Biochemist: The target is a phosphate transport regulator from Clostridia, or possibly one domain of it: MARKGENEYFTLFVKMSEVALRTHKMLTEILTDFEPDKLSEQLERLHELESEGDRHTHELMKRVAKDFVTPIERDDIIALGRELDDITDNIEDILIKIYMYNIKSITPEAMDILKVVGQCCEKVNNLVVEFPNFRRSDSIMKDIVEINHLEELGDDLYIQAFRSLYAKGGDPLEVIAWSEVYRQLEKCCDTCEHAADVVECVIVKNT

The starting binder is a nanobody, numbered sequentially: QVQLQESGGGLVQAGGSLRLSCAASGNTRLVRVVGWYRQAPGKEREFVAAISRPGYPSYADSVKGRFTISRDNAKNTVYLQMNSLKPEDTAVYYCASYLLEYWGQGTQVTVSS

Predicted complex (target, then binder):
């Protein structure tokens, strides 16, 4: 069992990454069968997941402030916790922006980027699951490399979506709205890469 | 595909300061975590400091409080500010992108008593 207090930190990281996965799954379902008149209700459902993630983050921060001994440096715990929490927040912000900008239909480009976001979240989850074994594990470095590739793919898809948006033209308000949503989608991939970077720094320092 | 070039080394008296730079060129999108390492004559290369892309620093115990790592992503440059230098800091300093195994050629830092 995760007994000696140290496993609680790694357990919290896993819980936080799992909330991100569930948030991504719910957002994908919402956007796949998109019903604009239900957005306010759907935002409430997604926010409940974000609140669950916040409770894990709060517990992590309480423990790091209180515990005399930690399994890795406190600054690293705080940095990783912030990046993991931001993944969930940034996924929720996609739907918040869709609501705020009164978007009525979802582009296929958005769904393509969202799929890559999901793949990033899966690899971050794999990464944090293996994180307690970082001194011995080869799989962590492979996951970090794959997250980097996925972020690169997400960035490429974002650039293509942005160019397509401006090539089609049309209503400037719709162009502004979709510009912001595409930026938020790309930011989710970027945040996953930032979490992987923190893990890489921990490995570099301890090897 | 990625080249890293150190600069800013030199001779300094104990207690003095130096600022090292690591400039990345080529496919700089591949440069994420950048580390500083050092190698004194007859010793193995050792970790000094590293910084992530969002700016989270890490330090070896021997340099904490004296060295500060920072980065300017717009310039693709990582800096190591070295204060309160000691003779034991004398070494060739290398910057590296650890995951991609790219290394600079090194810059000599010599701290005299």

Where does it sit?

Structural biologist: On a mostly helical, acidic surface that includes the target's Asp76, Glu152, Glu193 and Asp197, with nonpolar spots at Met141, Val198 and Val204. All structures and binding changes here are computed predictions, not observations. Each trial is compared with the template, the best design so far.

Biochemist: In the binder, CDR1's Leu30 grazes target Glu152, and CDR3's Tyr98 rests on target Met141 and Val204. What does L30M/Y98L do to affinity?

Structural biologist: It raises predicted affinity, giving a new template. Met30 lies against target His149, while Leu98 keeps only Val204. Neither substitution can be credited alone.

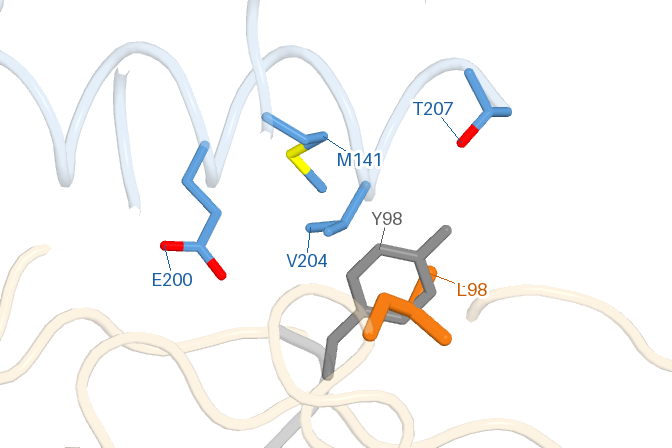
Y98L by Met141, Glu200, Val204 and Thr207, with the old side chain gray, the new one orange and target residues blue. Here and below, any dashes link polar atoms that lie close in one sampled model; the description keeps to bonds found in a majority of the models.

Biochemist: Binder Arg32, in CDR1, touches target Asn148 and forms salt bridges with Glu193 and Asp197. Would R32L be preferred?

Structural biologist: No, the template is predicted to bind far better. No reliable pose emerges, perhaps because leucine offers those carboxylates no polar partner.

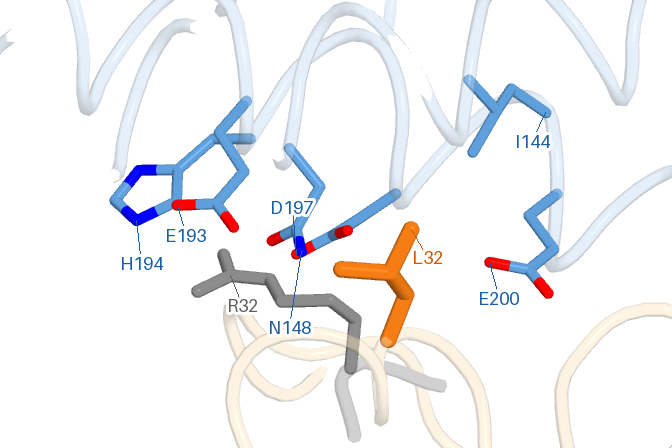
R32L by target Asn148, Glu193 and Asp197.

Biochemist: In CDR2, binder Tyr56 hydrogen-bonds to target Asp75 and Asp76 and touches Ala79, while Ser58 meets target Lys205. Is Y56I/S58Y likely to strengthen binding?

Structural biologist: No, predicted binding is much weaker, and the pose is uncertain. Losing the hydroxyl at 56 or adding bulk at 58 could be responsible.

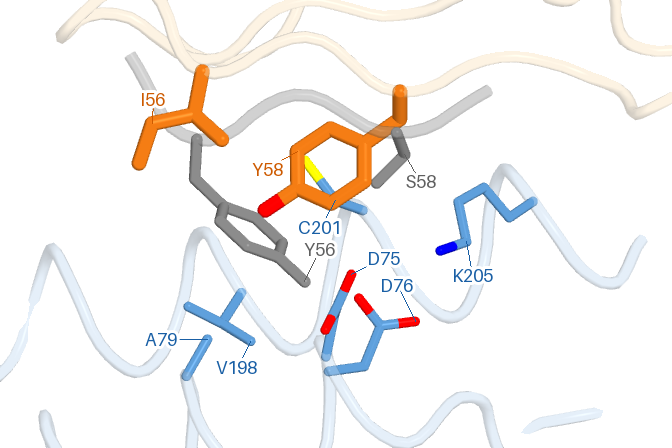
Y56I/S58Y by target Asp75, Asp76 and Lys205.

Biochemist: Binder Ser52, also in CDR2, sits against target Asp197. What does S52Y do?

Structural biologist: It lowers predicted affinity. Tyrosine adds target Glu83, Val198 and Cys201, but binder Pro54 leaves target His194, and binder Tyr56 loses its hydrogen bonds to the target backbone. The ring probably displaces its neighbors.

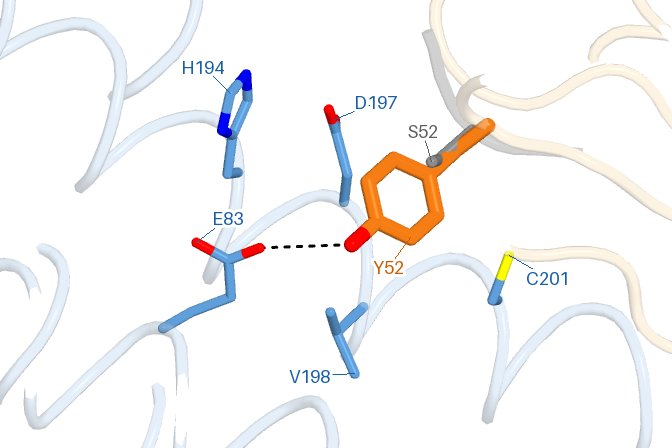
S52Y by target Glu83, Asp197, Val198 and Cys201.

Biochemist: Binder Met30 lies on target His149. Would M30R be preferred?

Structural biologist: Yes, it binds better in the model and becomes the template. Arg30 forms a salt bridge with target Glu152, plausibly suiting this acidic patch.

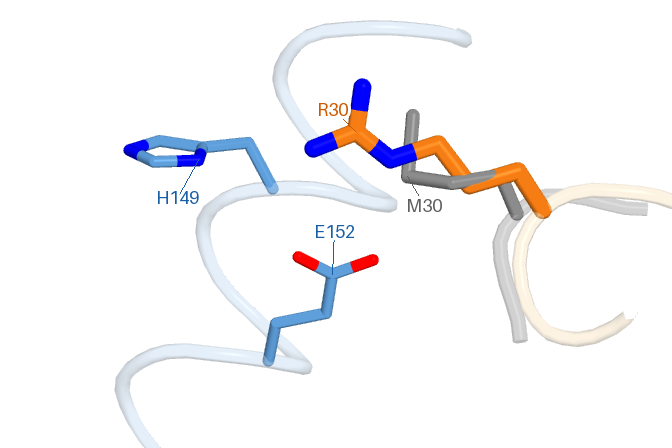
M30R by target His149 and Glu152.

Biochemist: Binder Ser58 touches target Lys205. Is S58N likely to strengthen binding?

Structural biologist: No, the prediction is far weaker. Asparagine keeps Lys205 and hydrogen-bonds to target Asp76, while binder Tyr56 slips off target Cys201. Space may be tight, but the contacts hardly explain so large a drop.

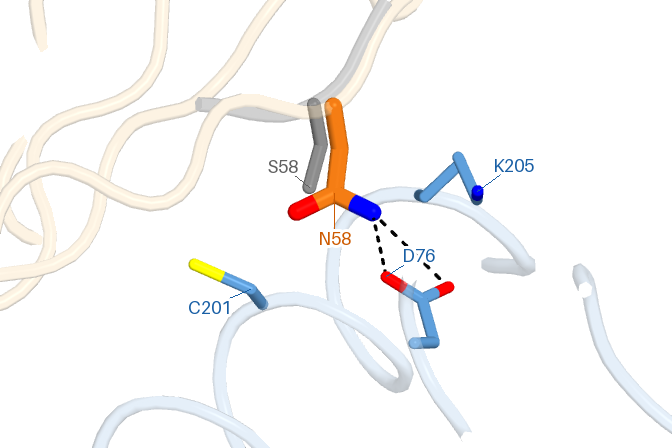
S58N by target Asp76, Cys201 and Lys205.

Biochemist: Binder Leu99, in CDR3, covers target Met141, Ile144, Val145 and Glu200. What does L99A do?

Structural biologist: Nothing meaningful; predicted affinity holds steady, and Leu99 stays. Alanine only skims the patch, so that packing may be dispensable, or offset by new contacts from binder Arg32 and Arg53.

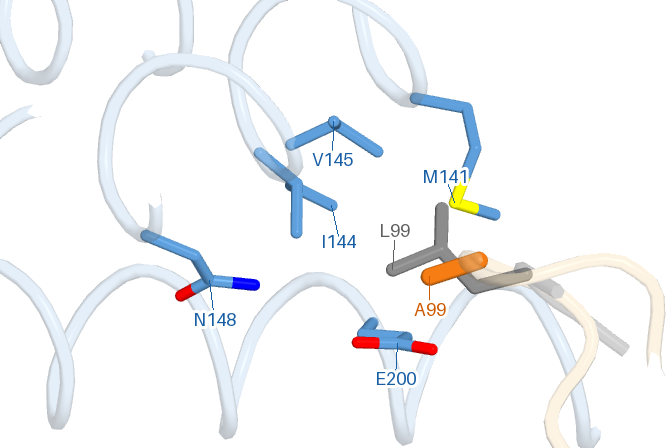
L99A by target Met141, Ile144, Val145 and Glu200.

Biochemist: Binder Arg32 still pairs with target Glu193 and Asp197. Would R32V be preferred?

Structural biologist: No, the model strongly favors the template and cannot place the variant confidently. As with leucine, a nonpolar group seems ill-suited to these acids.

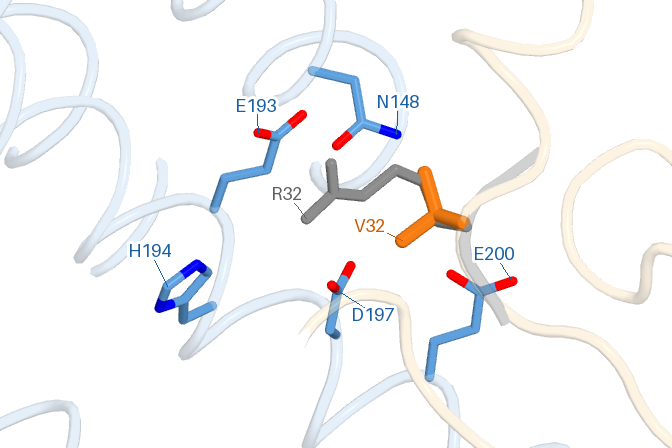
R32V, laid onto the template's pose, by target Glu193 and Asp197.

Biochemist: Binder Pro57, in CDR2, has no lasting target contact. Is P57A likely to strengthen binding?

Structural biologist: Yes, the model says so, and it becomes the template. Alanine makes no steady contact either, so contacts don't explain it. Removing proline's backbone constraint might help the loop settle.

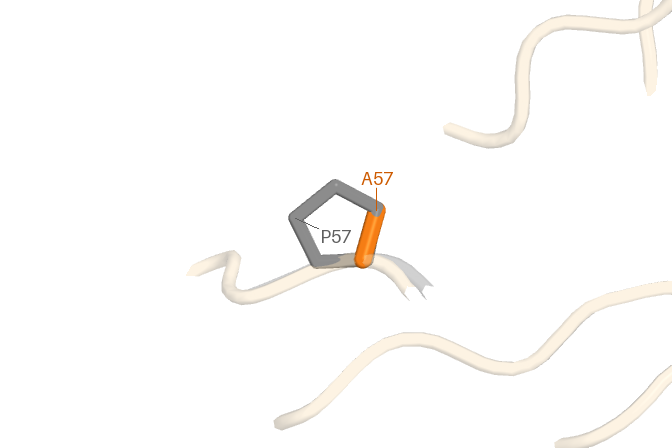
P57A, with no target residue close enough to draw.

Biochemist: What does R32N do, given binder Arg32's salt bridges to target Glu193 and Asp197?

Structural biologist: It lowers predicted affinity. Asparagine hydrogen-bonds to target Asn148 and Glu193, apparently only a partial replacement for arginine's contacts.

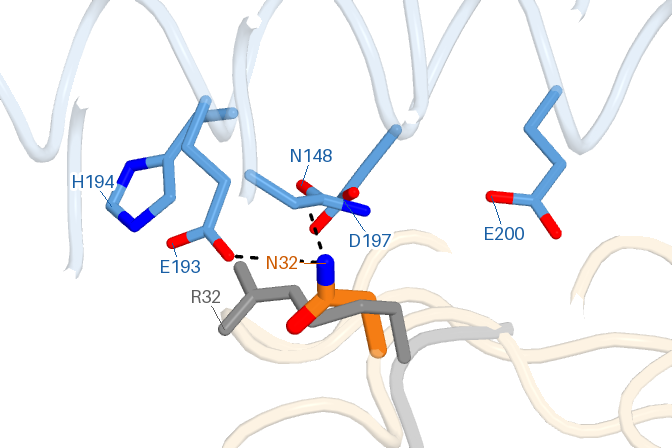
R32N by target Asn148, Glu193 and Asp197.

Biochemist: Binder Leu98 rests on target Val204. Would L98K be preferred?

Structural biologist: Yes, it is predicted to bind better and is carried forward. Lysine keeps Val204 and hydrogen-bonds to the backbone of target Thr207. Its long stem probably preserves the packing while its amine adds an anchor.

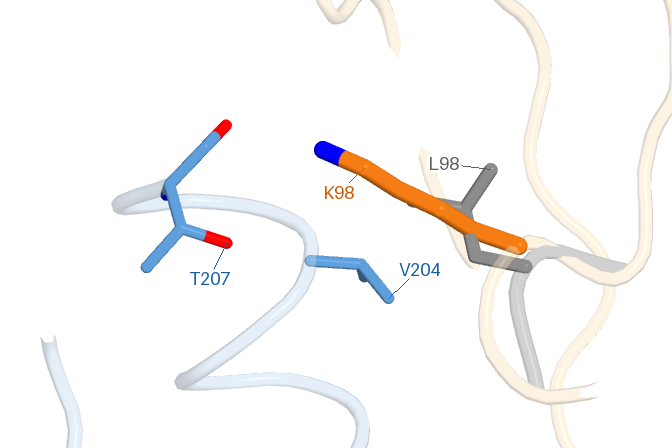
L98K by target Val204 and Thr207.

Biochemist: Binder Ser52 remains against target Asp197. Is S52W likely to strengthen binding?

Structural biologist: No, the model expects weaker binding. Tryptophan contacts target His194, Asp197, Val198 and Cys201, but binder Val33, Pro54 and Tyr56 each lose a contact. Like tyrosine, it seems to gain at its neighbors' expense.

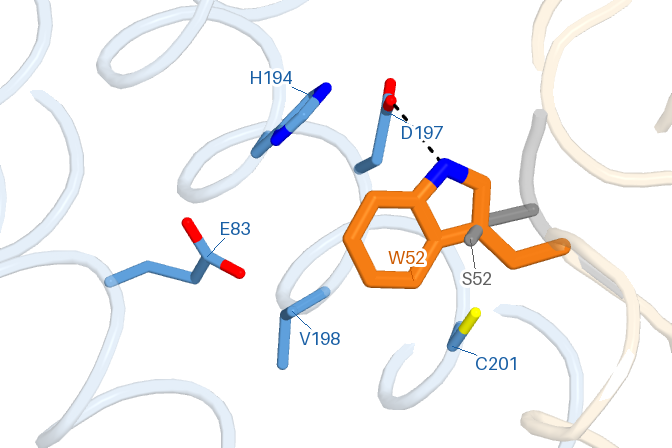
S52W by target His194, Asp197, Val198 and Cys201.

Biochemist: Binder Tyr56 hydrogen-bonds to the target's Asp75 backbone and Asp76, and lies on Ala79, Val198 and Cys201. What does Y56L do?

Structural biologist: It reduces predicted affinity. Leucine retains Ala79 and Val198 but loses Cys201 and the hydrogen bonds, suggesting that nonpolar packing alone is insufficient here.

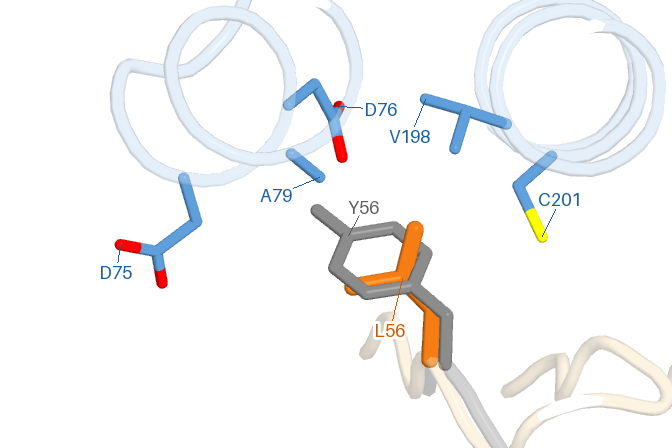
Y56L by target Asp75, Asp76, Ala79, Val198 and Cys201.

Biochemist: Binder Arg53, in CDR2, now only brushes target Asp197. Would R53V be preferred?

Structural biologist: No, neither is predicted to bind better, so Arg53 stays. Valine is equally peripheral, and there was probably little to lose.

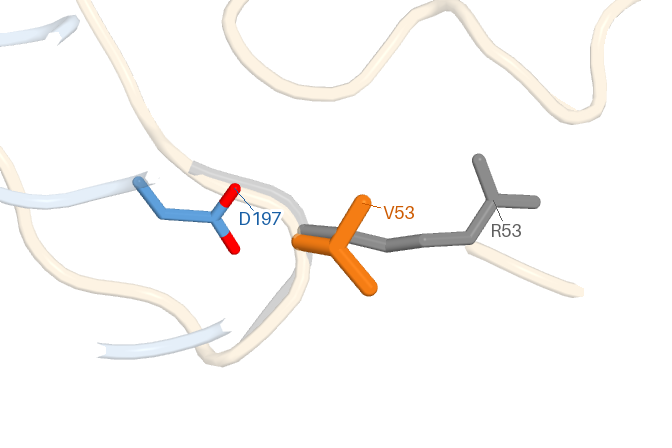
R53V by target Asp197.

Biochemist: In CDR1, binder Arg29 touches target Glu152 and pairs with Asp155 and Asp156, while binder Arg30 engages His149 and Glu152. Is R29D/R30P likely to strengthen binding?

Structural biologist: No, it is predicted to be neutral, and the template stands. Asp29 sits near the like-charged Glu152, and Pro30 just grazes target Asn148. The contacts don't explain this tolerance, but despite the earlier gain from Arg30, these salt bridges look nonessential.

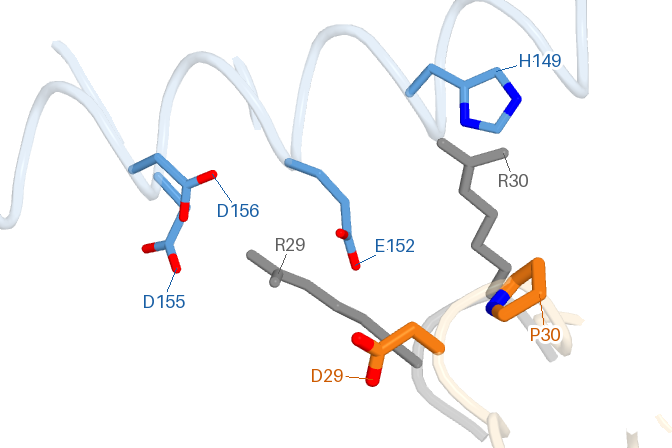
R29D/R30P by target His149, Glu152, Asp155 and Asp156.

Biochemist: What does R29Y do, with binder Arg29 still on target Glu152, Asp155 and Asp156?

Structural biologist: Predicted affinity holds steady, so Arg29 stays. Tyrosine finds no lasting partner. Arginine's salt bridges may be worth little because water competes for the charges.

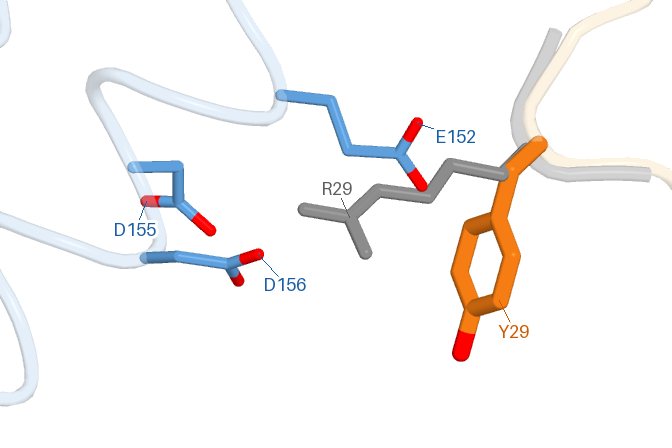
R29Y by target Glu152, Asp155 and Asp156.

Biochemist: Would R32T be preferred over binder Arg32, with its bridges to target Glu193 and Asp197?

Structural biologist: No, the two are about equal in the model, and Arg32 stays. Threonine touches Glu193 and hydrogen-bonds to target Glu200, while binder Arg53 picks up target Glu151 and Glu193. Valine is similar in shape, so the hydroxyl probably matters, perhaps with Arg53 compensating for the lost charge.

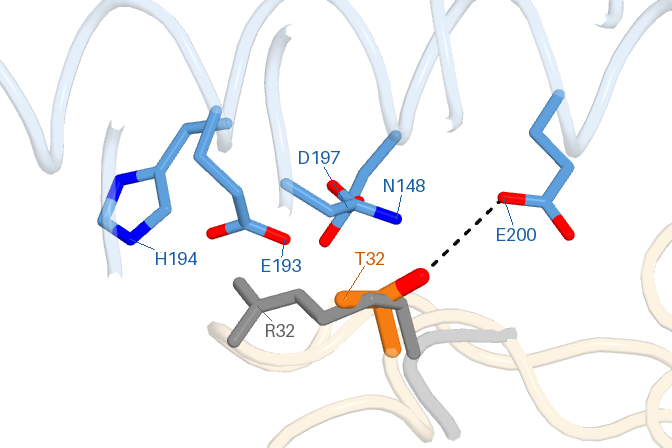
R32T by target Glu193, Asp197 and Glu200.

Biochemist: Binder Lys98 holds target Val204 and the Thr207 backbone. Is K98S likely to strengthen binding?

Structural biologist: No, predicted binding falls sharply. Serine loses both and merely skims target Glu200, while binder Arg32 loses its salt bridges. Serine is probably too short, letting the interface shift.

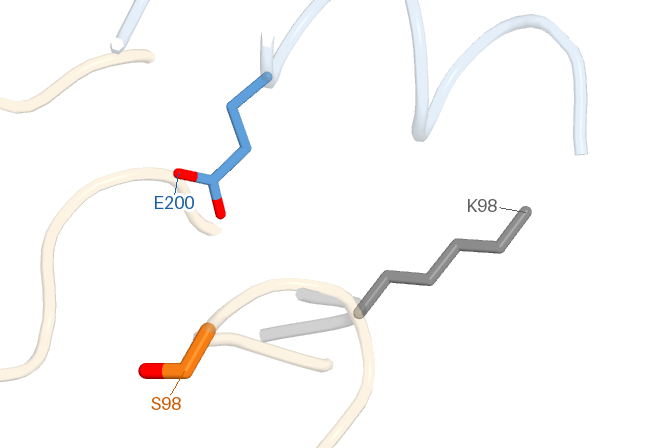
K98S by target Glu200, with the template laid onto the new pose.

Biochemist: Which design is best overall?

Structural biologist: The one carrying L30R/P57A/Y98K, which has a confidently modelled interface and is predicted to bind far better than the start: QVQLQESGGGLVQAGGSLRLSCAASGNTRRVRVVGWYRQAPGKEREFVAAISRPGYASYADSVKGRFTISRDNAKNTVYLQMNSLKPEDTAVYYCASKLLEYWGQGTQVTVSS

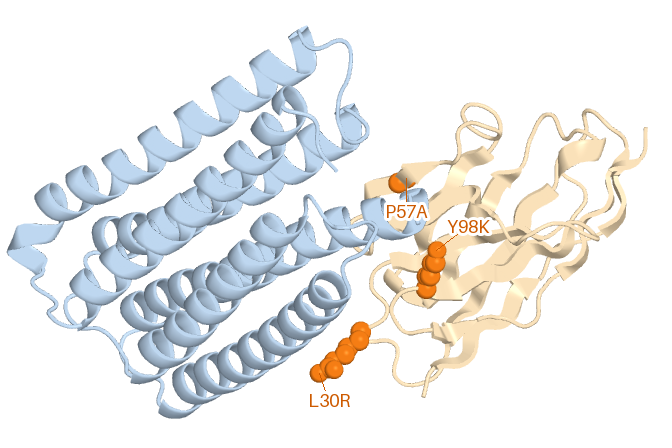
The final complex, with the target pale blue, the binder pale orange and side chains that differ from the start as orange spheres.

Biochemist: So what does this target want from a binder?

Structural biologist: The predictions favor an interface carried by binder positions 32, 56 and 98. Position 32 needs a polar partner for the acids around target Glu193, with arginine or threonine doing better than asparagine. Position 56 favors tyrosine, which both packs and hydrogen-bonds near target Asp76. Position 98 favors lysine, long enough to cover target Val204 and reach Thr207.

Serine suits binder positions 52 and 58, and alanine beats proline at 57. Arginine at 30 helps but appears replaceable, while 29, 53 and 99 tolerate the substitutions tried. The predictions argue against nonpolar side chains at 32, aromatic bulk at 52, leucine at 56, asparagine at 58 and a short side chain at 98.